# Reading a Nanobody Interface on OmpR

A lysine, with its long, flexible side chain and positively charged tip, sits on a helix in the site considered here, among arginines, serines and acidic residues. It belongs to the target, the transcriptional regulatory protein OmpR from Terasakiella.

Target sequence: MPNDKKNKILILEDEEVARYLNENILASEGYETTATYNVENTKELLKDHVFDLLVLDLKLPDGCGLELISWVKDLHPNLPIIIVSVLHKPDDRAKGLNIGADDYLIKPFHPYELIHRVNNLLRHSQTRNTYMIDGHQIGQLVLNTGHRKLITAEGEEISLTRGEAILMERLSRSIGQDVSREILQEIVARNKDGHPRTVDVLVSRLRAKLKENDLNMIRISSVPEIGYRLDLH

The binder was a nanobody of 118 residues, a single antibody domain whose framework supports the loops CDR1, CDR2 and CDR3.

Starting sequence: EVQLQASGGGLVQPGGSLRLSCAASGIDLSDSDTSWYRQAPGKQREVVATIMRTGSIYYQDSVEGRFTISRDMAKNTVYLQMNSLKPEDTAVYFCNADDVRGTNPDYWGQGTQVTVSS

Predicted complex (target, then binder):
């Protein structure tokens, strides 16, 4: 028997087909799911049971989803909430996030999007959502230079040094295009000791990190007499 | 066909020395970055040392001062001299050659076992 505790996910969705789809998506990942279809039943479940994440549709037959979020956060301030809803007025989306929802997913979505967002909230710190929002997409990876993280599609975090993060960020702005060694040297070497070999060492370290983590979809290529280029495969 | 042949592993006592060799055919190591990686049981593969085609050298912190990477262009071979070996150096060691100027994939040798035990 596996020794993992299954995370318990409460799914609030009033449409039967969407409810079953969301249940099946998350259950296929090994989560324990409980589905509910209105505000009253959701409040009863949250008073009597412990859940690790709430997936919530804003359109509900007996109340306002935004008001429910406020109520849930008063009772369970640390319970992560993902809103799943059709595109409405921009105000509704902003209100949900301002009131304390941790993520917002617009229908229609690919099942893998829901899985990844749930995985991120449950298995990684709350600051991972900040990384994804403020991050820079590189193929299937997300680079967050402020936190010096490279995040894989599976949510694994790879720590970068300051120089590595700056270098990766600059190369990622020009994917498939040559970036001169002089430009890279200048942005990396903010102190007085910007040597060409400092860029070369940082590139070597980045390449090693990619190889150590089996990230073969990204390659930093040397461009003779010019510099470097980041390529996607 | 590119081939990397790693050799020189073995069983050694703590404080001992070993010299690993990686002979290349089908690729010119003077045009490549060449690295030694190692993988201990149950651990992720990690870089140990790199000698870049430009001659610049990088060492993992835990081996700096104890290990020396070098190459012999005439023999198209890269070496890893390992001194003051510790039990935590026990791993399978792999050589890697990367023609970093092209779009070709990098090349890996088969591993050679290094075991450091009392």

All structures and binding effects described here are model predictions, and none should be taken as an experimental finding. Residues are numbered sequentially along each chain, without an antibody numbering scheme. Each mutant was made from, and compared with, the reference, meaning the best design up to that point. The first reference was the starting nanobody, which could not be placed on the target with confidence.

## 1. Asp106Asn

The Asp106Asn mutant, edited in the binder's CDR3, underperformed in silico. Asparagine keeps the size of aspartate but exchanges the negative carboxylate for a neutral amide. The charge may therefore have been useful, although with neither design reliably positioned, no particular contact could explain the result. The edit was dropped.

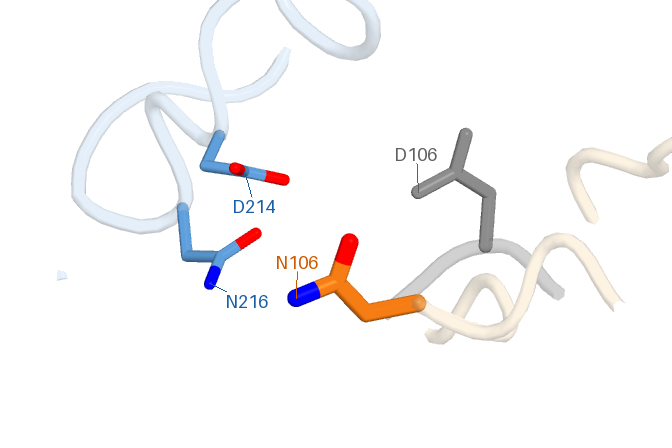
Asp106Asn near target Asp214 and Asn216, with the old binder laid onto the new pose; in the close-ups, the old side chain is gray, the new one orange and the target's residues blue. In every panel, a dashed line is a polar contact in that particular model; the discussion ignores those that don't recur across predictions.

## 2. Tyr59Phe

Predicted affinity was about the same after Tyr59Phe in CDR2. This edit removed a hydroxyl group and kept the aromatic ring. The tyrosine's surroundings had been uncertain, and the phenylalanine made no consistent contact with the target. Nothing suggested that the hydroxyl mattered, and the reference kept Tyr59.

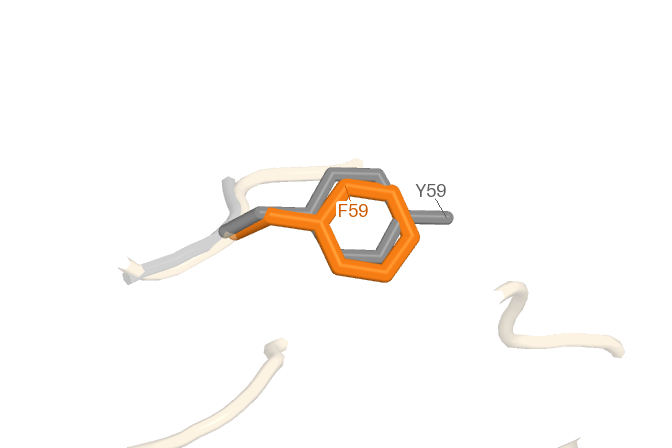
Tyr59Phe, with no target residue close enough to be drawn.

## 3. Asp106Ser

With Asp106Ser, the nanobody was predicted to bind worse. Serine is polar, but shorter than aspartate and uncharged. Again there was no dependable arrangement of the complex to inspect. Lost charge was what this edit shared with Asp106Asn, a hint that polarity alone was insufficient here. Aspartate stayed.

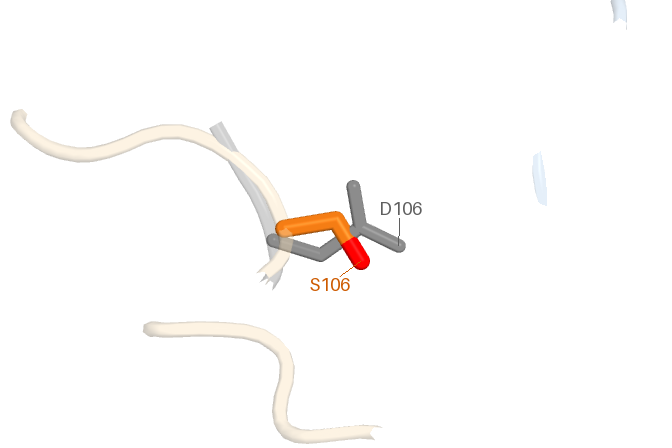
Asp106Ser, with the old binder laid onto the new pose and no target residue within drawing range.

## 4. Arg101Gln

Arg101Gln, also in CDR3, was predicted to weaken binding. A long, positive side chain gave way to a shorter, neutral one that could still form hydrogen bonds. The binding geometry was unresolved both before and after, so contacts offered no explanation. The edit was not kept.

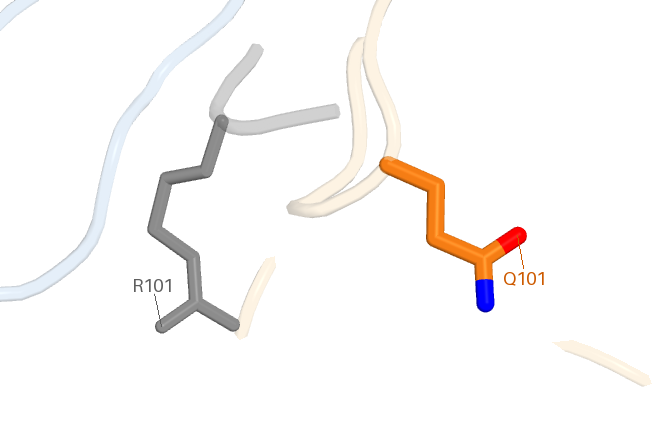
Arg101Gln, with the old binder laid onto the new pose and no target residue nearby to show.

## 5. Asp33Glu

The CDR1 mutant Asp33Glu outperformed the reference in silico by a large margin. The aspartate had belonged to a design with no reliable placement, whereas Glu33 formed a salt bridge with target Arg207 and both hydrogen-bonded to and packed against target Ser204.

Glutamate has the same charge as aspartate and one more methylene group. That extra reach probably let the carboxylate meet these residues, which lie about a helical turn apart. An edit that looks conservative can thus have a large predicted effect. This mutant became the reference.

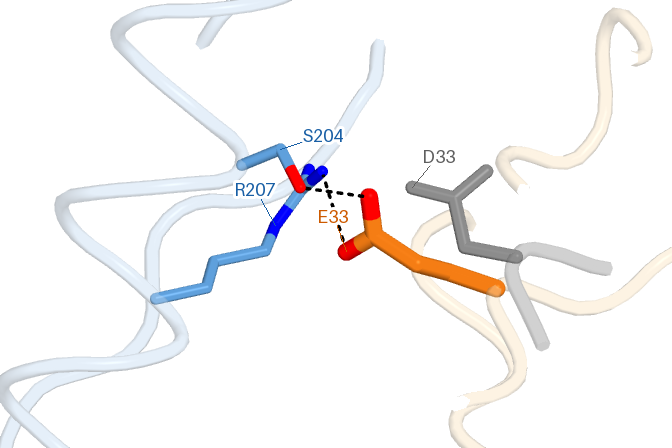
Asp33Glu with target Ser204 and Arg207.

## 6. Asp98Trp

Predicted affinity was far lower with Asp98Trp in CDR3. In the reference, Asp98 packed against target Lys211 and formed salt bridges with both Lys211 and Arg219, linking a helix residue to a strand residue. With tryptophan, the nanobody no longer had a convincing position on the target. The large, neutral ring could not supply the countercharge and may also have crowded the site. The edit was discarded.

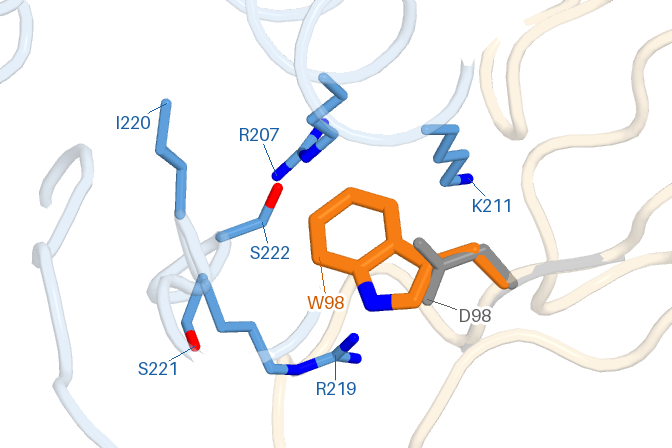
Asp98Trp laid onto the earlier design's pose, among target Arg207, Lys211, Arg219, Ile220, Ser221 and Ser222.

## 7. Asp99Arg

Asp99Arg, a charge reversal at the next CDR3 position, was predicted to strengthen binding. Asp99 had hydrogen-bonded to target Arg219 through its backbone, while Arg99 had no persistent target contact. A backbone hydrogen bond from binder Gly102 to Arg219 disappeared as well.

These losses did not explain the gain. One possibility is that arginine favored a more suitable loop shape. Unlike its neighbor Asp98, Asp99 had formed no salt bridge with the target, which may be why its charge was dispensable. The mutant became the reference, carrying Glu33 and Arg99.

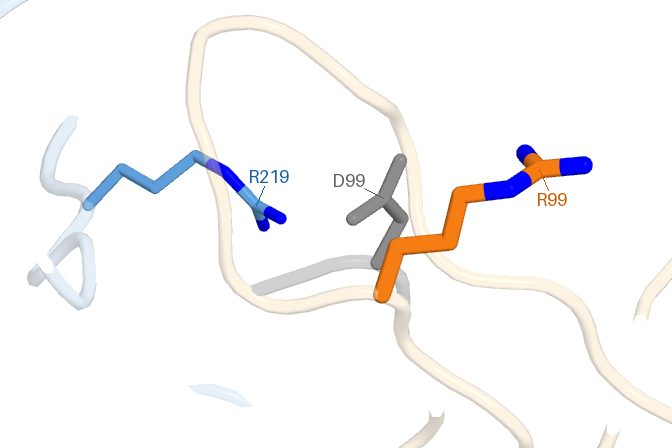
Asp99Arg beside target Arg219.

## 8. Asp106Ile

The nanobody was predicted to bind far worse with Asp106Ile. In the current reference, Asp106 lay against target Lys211 and formed a salt bridge with it. Once isoleucine took its place, the complex could not be modelled confidently. A branched hydrocarbon might pack along a lysine's stem, but it offers nothing to the charged tip. Loss of that pairing was the likely cause, and Asp106 was retained.

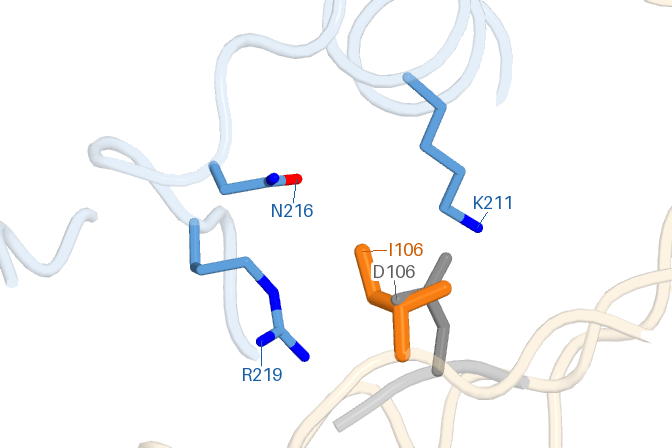
Asp106Ile near target Lys211, Asn216 and Arg219.

## 9. Met52Leu

Met52Leu in CDR2 left predicted binding essentially unchanged. Met52 had packed against target Asp200, Val201 and Ser204. The shorter, branched leucine kept Asp200 and Ser204 but lost Val201, while binder Glu33 regained packing against Ser204. These small shifts may have offset each other, and the position appeared to tolerate either hydrophobic side chain. With no advantage to leucine, the reference kept methionine.

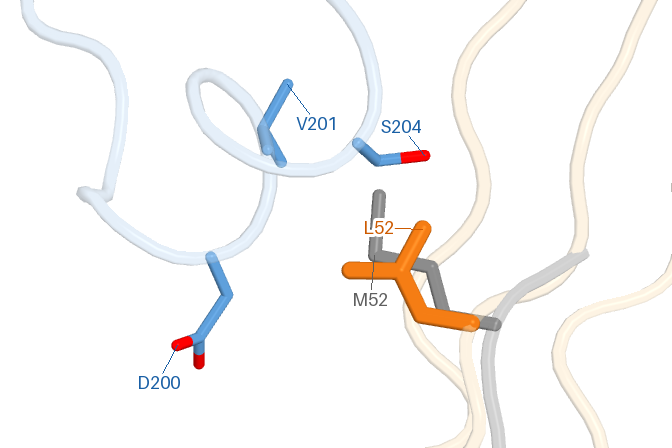
Met52Leu with target Asp200, Val201 and Ser204.

## 10. Ser56Tyr

Predicted affinity was higher for Ser56Tyr, another CDR2 edit. Ser56 had made no lasting contact with the target, but Tyr56 packed against target Val201. Nearby, binder Tyr58 gained packing and hydrogen bonds with target Ser204, including its backbone. In the framework, binder Gln44 lost a hydrogen bond to the backbone of target Glu212.

An aromatic ring can cover a hydrophobic side chain that serine is too small to reach. The improvement plausibly came from this packing together with the closer engagement of Tyr58, though their contributions could not be separated. Tyr56 joined Glu33 and Arg99 in the new reference.

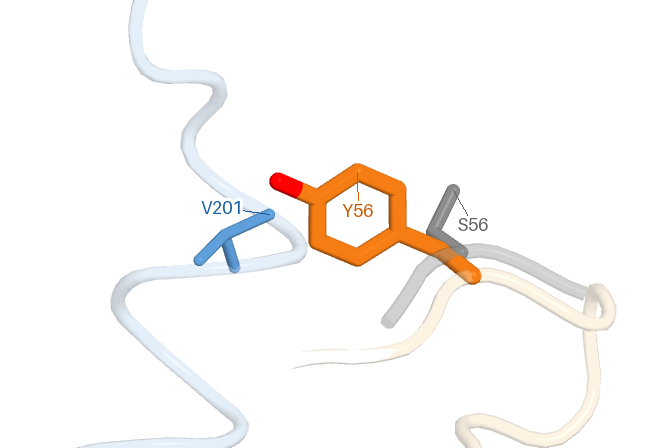
Ser56Tyr next to target Val201.

## 11. Asp106Ser

Tried again on this reference, Asp106Ser underperformed badly in silico. Asp106 had still been packed against target Lys211 and paired with its charge, whereas the serine mutant had no trustworthy placement. The drop was larger than in the starting nanobody, perhaps because there was now a well-defined interface to lose. Asparagine, serine and isoleucine differ in shape and polarity, so their common lack of negative charge was the simplest explanation for all their results. The reference stood.

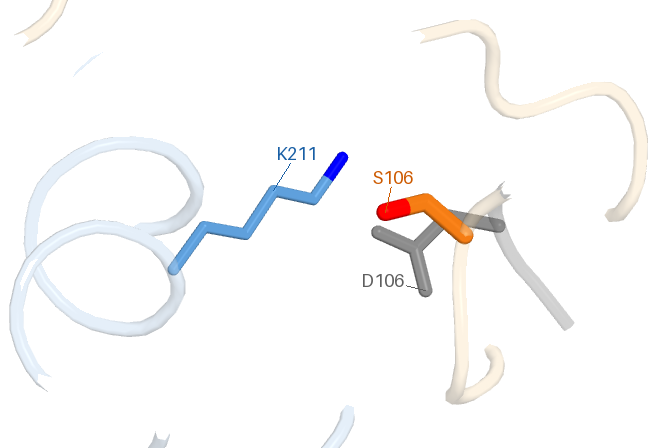
Asp106Ser laid onto the earlier design's pose, beside target Lys211.

## 12. Asp98Gln

Asp98Gln was predicted to weaken binding sharply. The salt bridges from Asp98 to target Lys211 and Arg219 gave way to a complex of uncertain geometry. Glutamine is much smaller than tryptophan and can accept hydrogen bonds, yet it fared poorly too. Ring bulk therefore could not be the whole explanation at this position, and the missing charge became the stronger candidate. The edit was set aside.

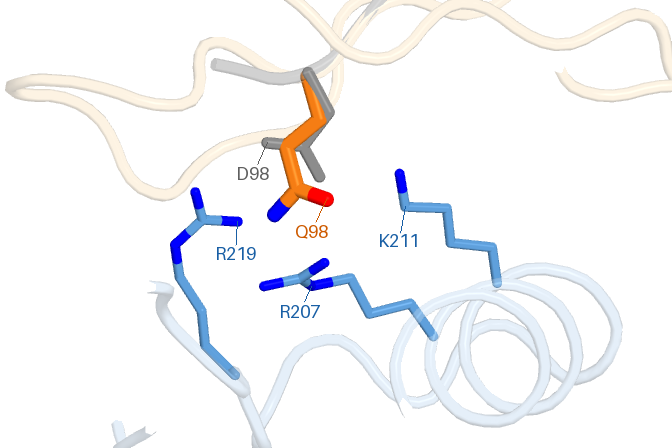
Asp98Gln laid onto the earlier design's pose, with target Arg207, Lys211 and Arg219.

## 13. Asp98Tyr

The Asp98Tyr mutant was predicted to bind much worse than the reference. Where aspartate had bridged target Lys211 and Arg219, tyrosine left the nanobody without a clear binding position. Aromatic rings can interact favorably with cations, and tyrosine adds a hydroxyl, but neither feature appeared to replace a compact carboxylate here. Asp98 remained.

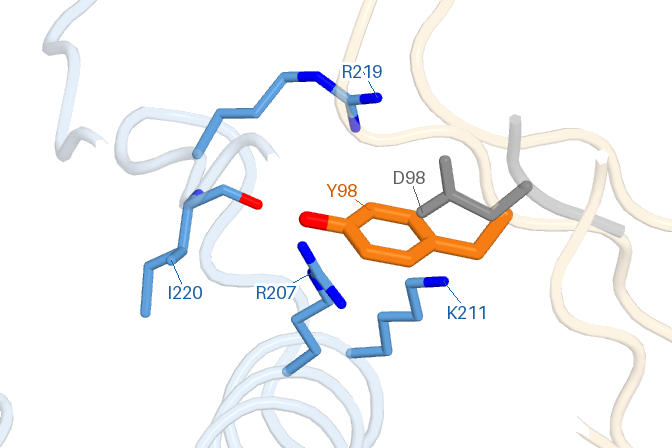
Asp98Tyr laid onto the earlier design's pose, near target Arg207, Lys211, Arg219 and Ile220.

## 14. Gly102Thr

Gly102Thr in CDR3 lowered predicted affinity greatly. The backbone of Gly102 had hydrogen-bonded to Ser221, on a target strand. The mutant was modelled in a different pose, with Thr102 packing against target Asp4 and its backbone hydrogen-bonding to target Asn7, near the N-terminus.

Glycine permits backbone angles and close approaches that are difficult for a branched residue such as threonine. The edit may therefore have disrupted the loop's fit against the strand, and the new contacts evidently did not compensate. Glycine was kept.

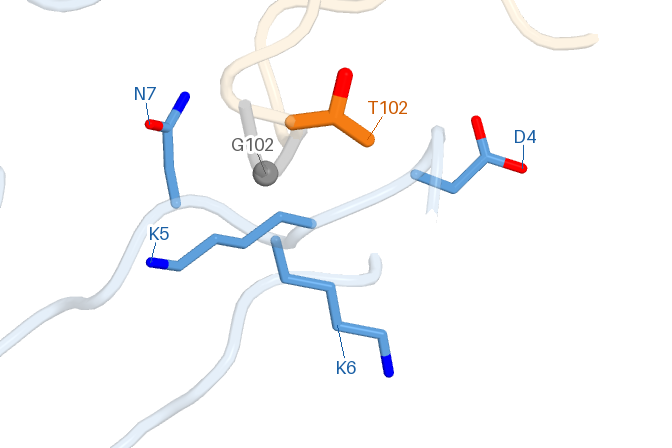
Gly102Thr, with the old binder laid onto the new pose, near target Asp4, Lys5, Lys6 and Asn7.

## 15. Asn96Lys

Asn96Lys, at the base of CDR3, underperformed in silico by a wide margin. Asn96 had hydrogen-bonded to target Lys211, and the lysine mutant could not be positioned with confidence. The edit replaced a hydrogen-bond acceptor with a longer, positive side chain beside a positive partner. Repulsion, crowding and the lost bond could all have contributed. It was not carried forward.

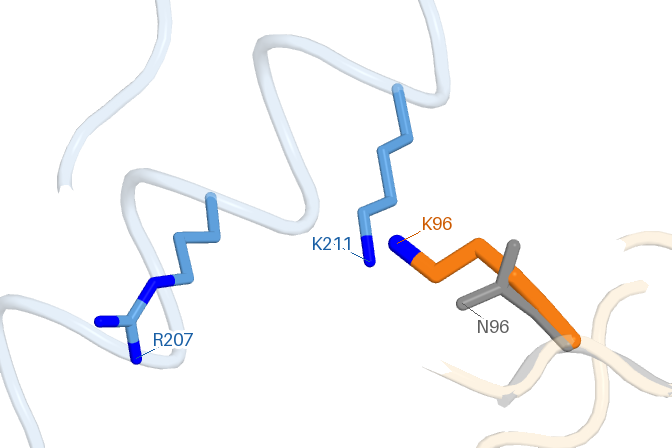
Asn96Lys laid onto the earlier design's pose, with target Arg207 and Lys211.

## The resulting design

The best design overall was the reference established by mutant 10, combining Asp33Glu, Ser56Tyr and Asp99Arg. It was predicted to bind far better than the starting nanobody, and its interface was modelled with confidence.

Final sequence: EVQLQASGGGLVQPGGSLRLSCAASGIDLSDSETSWYRQAPGKQREVVATIMRTGYIYYQDSVEGRFTISRDMAKNTVYLQMNSLKPEDTAVYFCNADRVRGTNPDYWGQGTQVTVSS

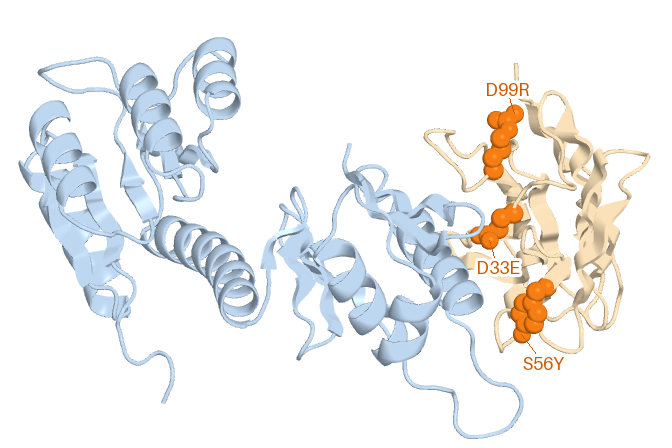
The whole final complex, with the target pale blue, the binder pale orange and the side chains that differ from the start as orange spheres.

## What the predictions favored

Above all, the predictions favored a binder that surrounded target Lys211 with complementary groups. Binder Asp98 and Asp106 supplied negative charge, with Asp98 also reaching target Arg219, and Asn96 supplied a neutral hydrogen-bond partner. Binder Tyr37 and Trp108 packed against the same lysine.

Along the helix, the favored choices were glutamate at binder position 33, long enough to meet target Ser204 and Arg207, and tyrosine at 56 to cover target Val201. Methionine and leucine served about equally at 52, while binder Tyr58 engaged target Ser204 and Arg205.

At the strand, the contacts came largely from the CDR3 backbone: Val100 bonded to target Ser222, Gly102 to Ser221 and Asn104 to Arg219. Arginine was preferred to aspartate at binder position 99, for reasons the contacts left open. Framework residues Gln44, Arg45 and Val47 extended the interface to target Asn213, Asp214 and Glu212, respectively, but their importance was not tested.

The changes to avoid, according to the predictions, were removing the negative charge at binder position 98 or 106, placing lysine at 96, and replacing Gly102 with a branched residue such as threonine.